# Designing a minibinder for a rhodanese-like protein

Our target is a rhodanese-like domain-containing protein from Lactobacillales.

Target sequence: MKDEKANKDMVLVSTRSKKEYMGNISGYNYIKNTGEVKGAVYGKISKTSGDVAYLTNDDKTMKNPAEELKYWKDHGITPDKEVVFYCGTGWRATAAFFLAKEEGYNNVKIYDGGWYDWDKSHQKDPEKYPVQKGTPGTSSYKVYAGNEASR

Starting minibinder: RFFKFKFFKHPNSKKVLKEAEEIFKTEPDVEAKFDKIYDLIKKYTKDKKELLSLAMYVAQKLFKV

The two are predicted to dock like this:
């Protein structure tokens, strides 16, 4: 997936932790740059790159997914759209994919390149592959599309 | 410590994982790959909670997390 804004009813969903999503950490020792795909919606799936903590109880059994599905609905992650999940490497995105399929989402995909691939593409062509950091809708939010100022 | 978190295993977890690993390794179309793995998992349970638990186990193991 090269241009998530080209599709009218597509939503790109980051299954990365909040710290990864905001650009505070990369989540993996072999990924040096921090940041997030510009325009991605925070999926509220994981607290680290090694879990899907929002989908599980403290005893590691699966939660009833009702709370997660309500969060998705409230944030535009709905079955009437093409829903594309990603993370750093793929496993958290695959977890979200399976949940969505079981819950009746019929147009669901995985961006298997994830943050790793987007970051590499950004370094080569930042205008085509813009990066964001911070929290959308707040003063911390910045967009990096080359030598431009935050937007 | 490669796994911070473990899912409960389904009684057929090893069999499902072996079959899923074959699809993961041999299917070149990314969209078809994960659809096939989902369809595989559905063959082993119709209970939503069991299905999701098995699916999360499979996802974690395929990516060696």
């Amino acid at each position: 997936m090269k241009d998530e804004k080209a599709n009218k009813d597509m939503v790109l969903v980051s299954t990365r932790s909040k710290k990864e999503y905001m650009g505070n950490i990369s989540g993996y020792n072999y990924i040096k740059n921090t940041g997030e795909v510009k325009g991605a919606v925070y999926g509220k799936i994981s607290k680290t790159s090694g879990d899907v903590a929002y989908l599980t109880n403290d005893d590691k059994t699966m939660k009833n997914p009702a709370e997660e599905l309500k969060y998705w609905k409230d944030h535009g992650i709905t079955p009437d759209k093409e829903v594309v999940f990603y993370c750093g490497t793929g496993w958290r995105a695959t977890a979200a994919f399976f949940l969505a399929k079981e819950e009746g989402y019929n147009n669901v995909k995985i961006y298997d390149g994830g943050w790793y691939d987007w970051d590499k593409s950004h370094q080569k062509d930042p205008e085509k592959y813009p990066v964001q950091k911070g929290t959308p809708g707040t003063s911390s939010y910045k967009v990096y599309a080359g030598n431009e100022a935050s937007r | 410590r490669f796994f911070k978190f473990k899912f409960f295993k389904h009684p057929n977890s090893k069999k499902v994982l072996k079959e899923a690993e074959e699809i993961f390794k041999t299917e070149p179309d990314v969209e078809a790959k994960f659809d096939k793995i989902y369809d595989l998992i559905k063959k082993y349970t119709k209970d939503k909670k069991e299905l999701l638990s098995l699916a999360m186990y499979v996802a974690q193991k395929l990516f060696k997390v």

Every structure and effect here comes from computer modelling of the interface, not from measurement.

## 1. Positions 5, 38 and 59

Our first mutant, F5H with Y38N and A59V, is expected to hurt binding. Tyr38 lies against the target's Phe98, Lys101 and Glu102, while the shorter asparagine reaches only Phe98. His5 gives up target Thr56. Val59 touches more than alanine does, but the pose shifts, so blame is hard to assign.

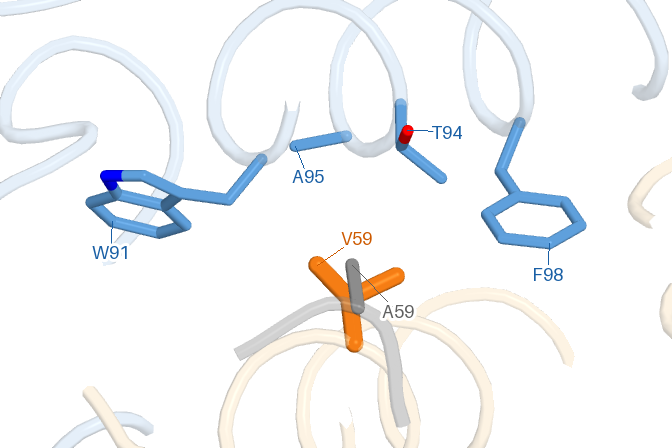
A59V near Trp91, Thr94 and Phe98, with the old side chain gray, the new one orange and target residues blue. Throughout, dashed lines are the polar contacts of just the one model drawn; the description keeps to bonds found in a majority of the models.

## 2. Positions 7 and 65

F7I and V65I leave predicted binding essentially unchanged. Neither loop residue at position 7 holds a steady contact, and isoleucine at the binder's tail meets target Trp91 just as valine does. We keep the starting sequence as the working design.

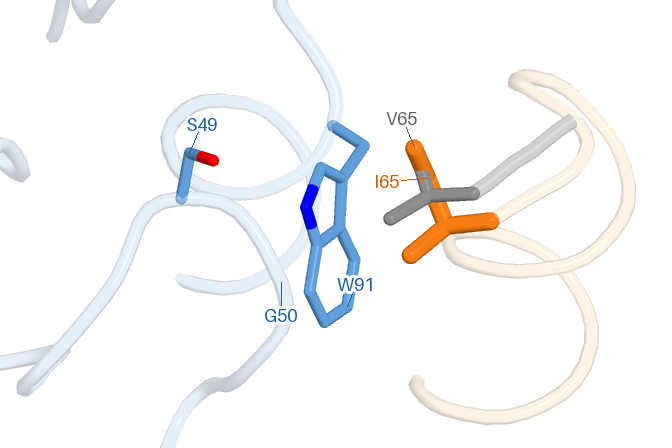
V65I beside target Ser49, Gly50 and Trp91.

## 3. Positions 30 and 35

V30Y with D35I is predicted to be neutral. In helix 2, Tyr30 adds a hydrogen bond to target Asp112 and reaches Ile110, while Ile35 forfeits the salt bridge to target Lys101. These may cancel, or neither may matter much. Neither is kept.

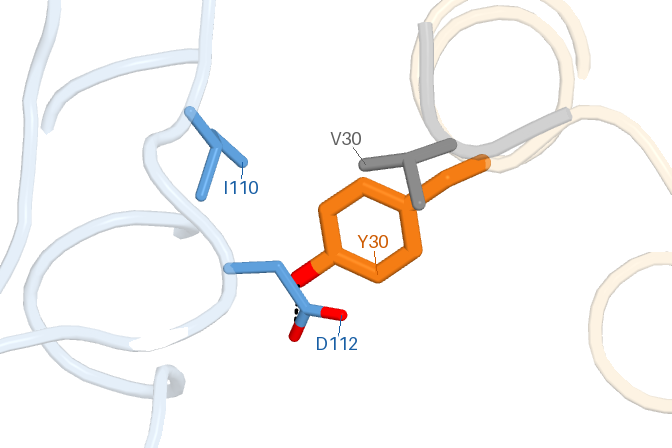
V30Y with target Ile110 and Asp112.

## 4. Positions 59 and 60

A59F and Q60F bring a large predicted loss. In helix 3, Phe59 adds target Phe98 to its Thr94 contact, and Phe60 stays on Trp91. Yet the binder's Ile37 and Leu52 each lose a contact, so the rings may be wedging the surfaces apart.

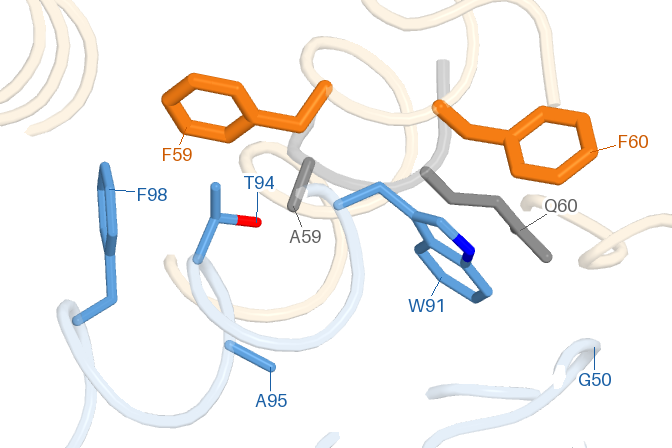
A59F and Q60F near target Trp91, Thr94 and Phe98.

## 5. Positions 31, 55 and 65

E31F, A55Y and V65L are predicted to diminish binding sharply. Phe31 adds target Ile110, and Leu65 stays on Trp91. Ala55 rests on target Phe98, and tyrosine spreads onto Thr94 and Ala95 too, while neighbors along helix 3 lose contacts. Crowding is a plausible reading.

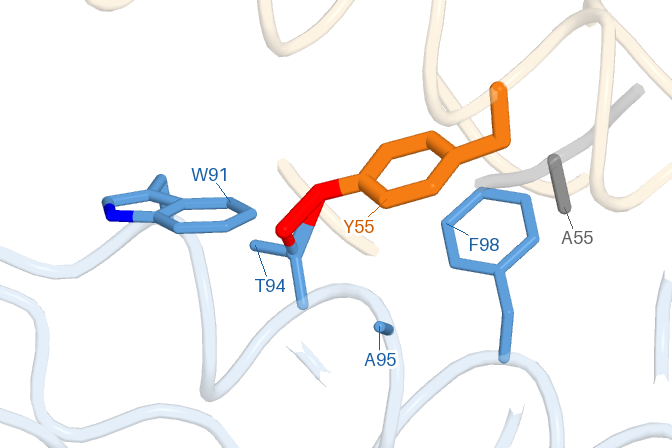
A55Y among target Trp91, Thr94, Ala95 and Phe98.

## 6. Positions 38, 49 and 52

Y38D, K49M and L52A are expected to hurt badly. No reliable bound arrangement emerges, so we have only the old contacts to read. Lys49 is peripheral, but Tyr38 covers target Phe98, and Leu52 touches Met62 and Leu99. Shrinking both, and putting an acid near target Glu102, probably undermines the hydrophobic center.

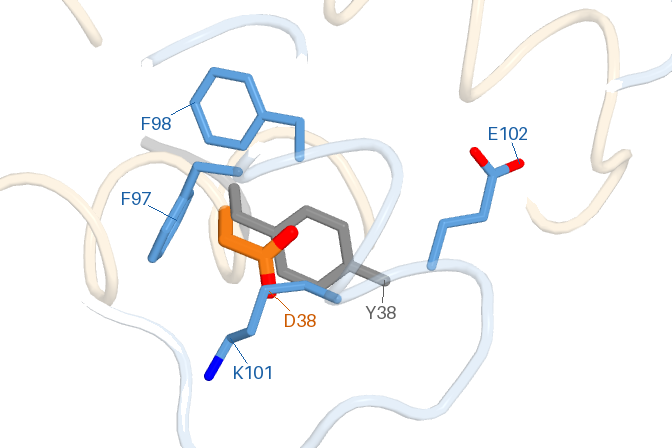
Y38D with target Phe97, Phe98, Lys101 and Glu102.

## 7. Positions 8, 52 and 59

With F8L, L52E and A59P, we see another large predicted loss. Position 8 has no lasting contact either way. Glu52 keeps target Met62 but loses Leu99 and Glu102, perhaps because its charge suits neither. Pro59 still meets target Thr94, but lacks the backbone NH that helix 3 would normally use.

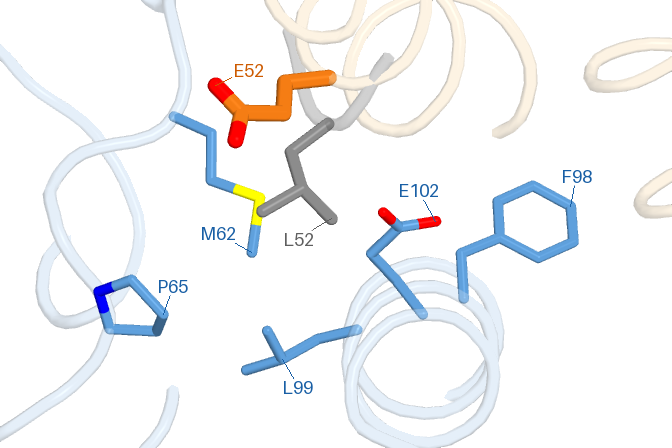
L52E near target Met62, Leu99 and Glu102.

## 8. Positions 31, 34 and 41

E31N, F34H and I41W are predicted to diminish binding. Asn31 and His34 gain hydrogen bonds, to the target's Ile110 backbone and Thr94 respectively, and Trp41 stays on Phe98. The contacts don't explain the loss, though histidine may be too polar for the place Phe34 fills against target Phe97 and Ile110.

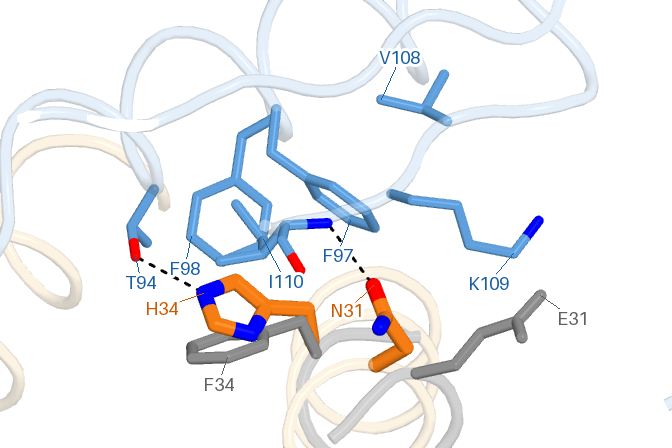
F34H and E31N beside target Thr94, Phe97, Lys109 and Ile110.

## 9. Positions 31 and 38

E31N paired with Y38F is predicted to boost binding, and this mutant becomes the working design. Asn31 keeps target Lys109 and again hydrogen-bonds to the Ile110 backbone. Phe38 loses the hydrogen bond to target Glu102 but retains all of tyrosine's packing, suggesting that the ring matters more than the hydroxyl. The credit is shared.

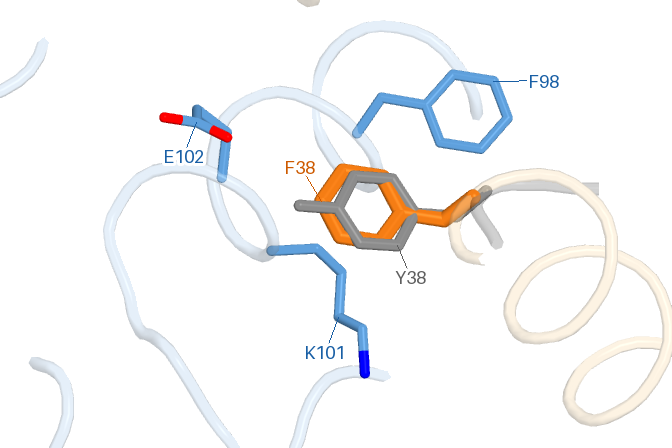
Y38F against target Phe98, Lys101 and Glu102.

## 10. Positions 35, 59 and 63

D35N, A59P and F63Q give a steep predicted loss. Asn35 trades the salt bridge with target Lys101 for a hydrogen bond. Phe63 spans the target's Gly90, Trp91 and Thr94, whereas glutamine keeps only Trp91. Pro59 preserves alanine's contacts but may again distort the helix.

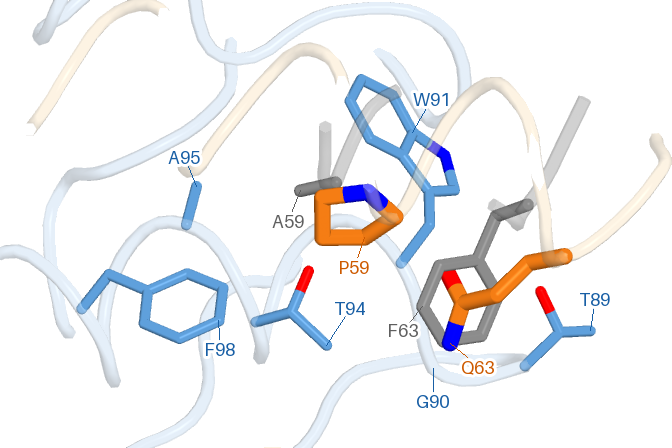
F63Q and A59P near target Gly90, Trp91, Thr94 and Phe98.

## 11. Positions 55 and 65

A55G and V65T are expected to hurt. Without its methyl group, position 55 only grazes target Phe98, and glycine also tends to loosen helices. Thr65 lets go of target Trp91. Either could contribute.

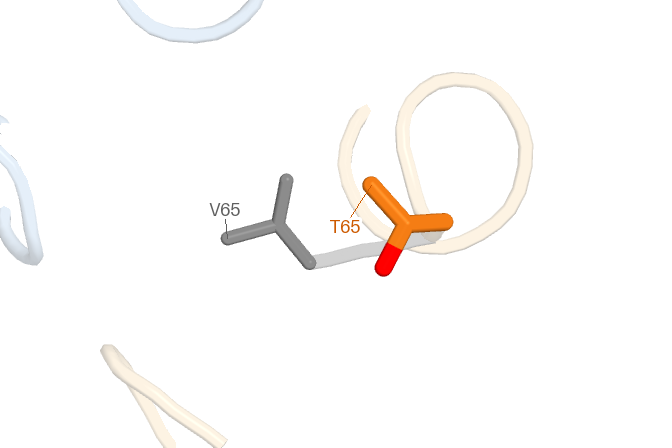
V65T, with the old binder overlaid on the new pose and no target residue near enough to draw.

## 12. Positions 5, 6 and 65

F5Y, K6E and V65Q make little predicted difference, and we set them aside. Tyr5 loses its packing on target Val52, Thr56 and Trp91, Glu6 loses a backbone hydrogen bond to target Lys60, and Gln65 leaves Trp91. These loop contacts seem dispensable, which points toward Gly55 as the previous mutant's problem.

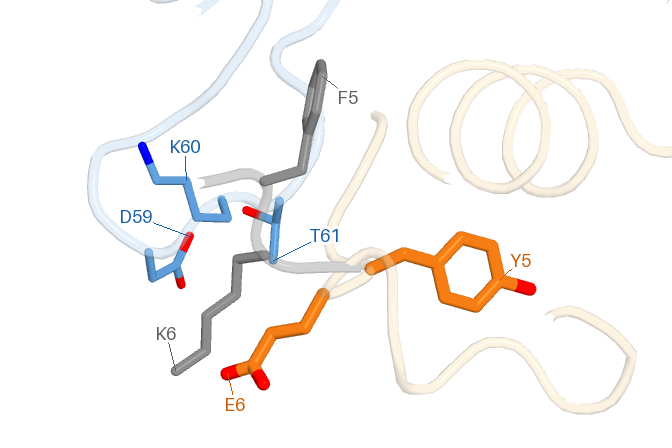
F5Y and K6E near target Asp59, Lys60 and Thr61, with the old binder overlaid on the new pose.

## 13. Positions 48 and 55

K48R with A55F is expected to hurt severely. Arg48 preserves the salt bridge to target Glu103, and Phe55 still meets Phe98, but binder positions 48, 51 and 52 all come off target Glu102. As with tyrosine, a ring at 55 may prop helix 3 away.

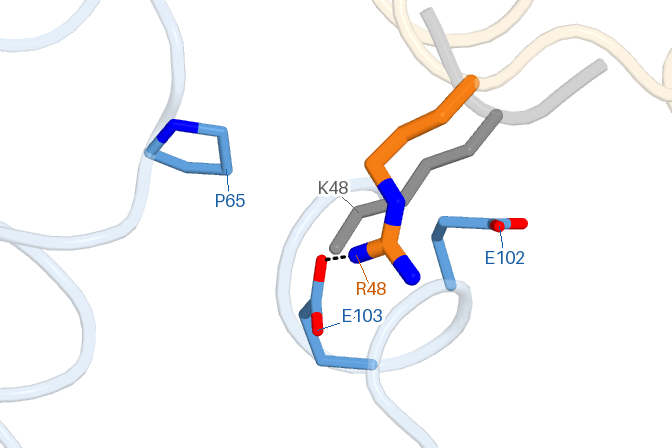
K48R beside target Pro65, Glu102 and Glu103.

## 14. Positions 3, 53 and 56

F3V, S53D and M56W yield a predicted loss. Position 3 remains marginal, while Asp53 gains a hydrogen bond to the target's Met62 backbone. Trp56 spreads well beyond methionine's partners, Met62 and Ala95, and bonds to the backbone of target Lys60. Binder Phe5, Lys6 and Leu52 lose contacts, so the bulk may displace its neighbors.

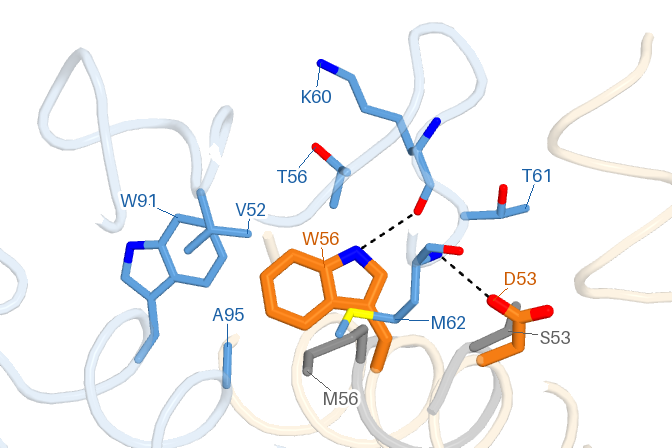
M56W and S53D with target Lys60, Thr61, Met62, Trp91 and Ala95.

## 15. Positions 2, 35 and 51

F2Y, D35S and L51F are expected to help, and all three enter the working design. Tyr2 picks up target Gly50. Phe51 keeps target Glu102 and also reaches Phe98, plausibly extending the hydrophobic cluster. Ser35 gives up the salt bridge to target Lys101, while binder Lys42 gains one with Glu102. No single substitution can claim the gain.

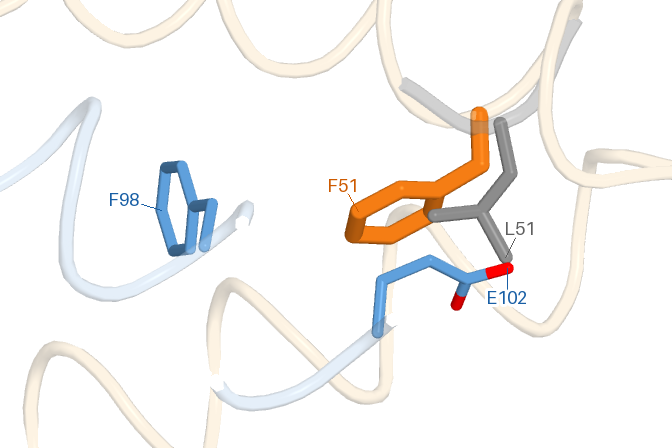
L51F against target Phe98 and Glu102.

## 16. Positions 3, 13 and 62

F3Y, S13L and L62V are predicted to diminish binding. In the working design, Phe3 now makes a backbone hydrogen bond with target Gly50 and lies against Asp51, Thr56 and Lys60. Tyrosine holds none of these. Binder positions 13 and 62 have no steady target contact, though they could affect the fold.

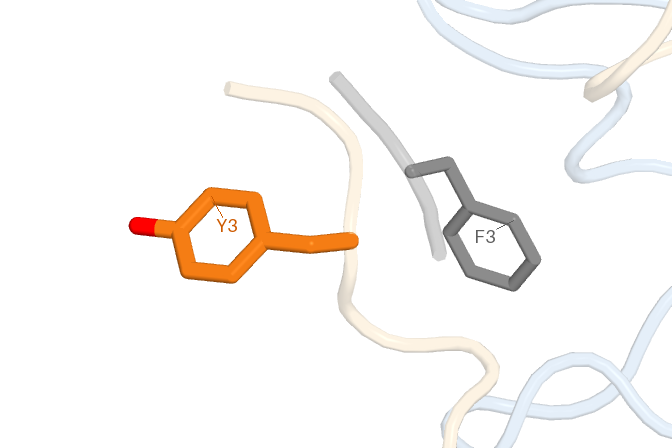
F3Y, with the old binder overlaid on the new pose and no target residue near enough to draw.

## 17. Positions 31 and 51

N31Y and F51L produce a large predicted loss. Tyr31 touches target Phe97, abandoning Lys109 and the backbone bond to Ile110, while Leu51 no longer reaches Phe98. Both interactions arrived with earlier gains, so both may matter.

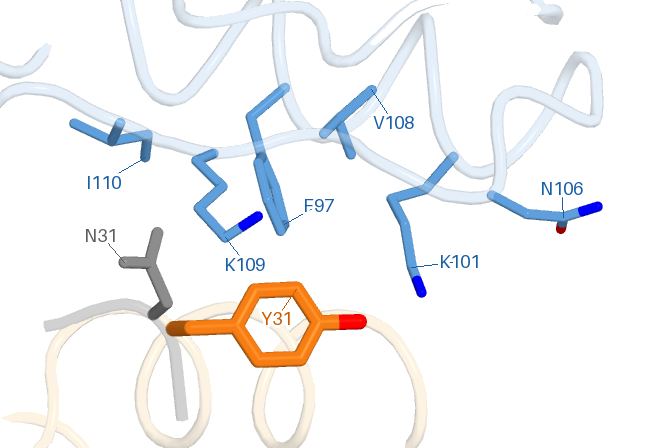
N31Y near target Phe97, Lys109 and Ile110.

## What the target wants

The best design overall is mutant 15, which carries F2Y, E31N, D35S, Y38F and L51F and has a confidently predicted interface.

Its sequence: RYFKFKFFKHPNSKKVLKEAEEIFKTEPDVNAKFSKIFDLIKKYTKDKKEFLSLAMYVAQKLFKV

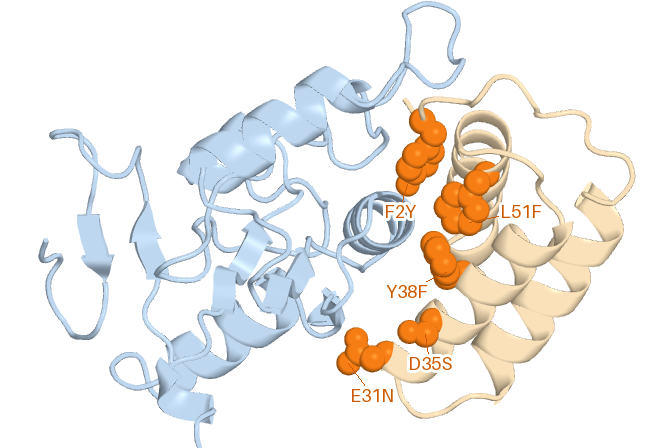
The final complex, with the target pale blue, the binder pale orange and side chains that differ from the start as orange spheres.

Most substitutions come in groups, so these lessons are inferences. The predictions favor a hydrophobic face on helices 2 and 3, centered on target Phe98. That means phenylalanines at binder positions 38 and 51, with Phe34 against target Phe97, Leu52 against Leu99 and Phe63 against Trp91. Between these, they favor small alanines at 55 and 59 and a flexible methionine at 56.

At the rim, the predictions favor asparagine at 31, bonding to the target's Ile110 backbone, and retain Lys42 and Lys48 opposite target Glu102 and Glu103. Phe3 is worth keeping, while the salt bridge from position 35 and the contacts of 5, 6 and 65 appear optional.

They disfavor rings at 31, 55 and 59, glycine at 55, proline at 59, and small or polar replacements for the central hydrophobic residues. On this surface, extra contacts seem to help only when the neighboring residues can stay seated.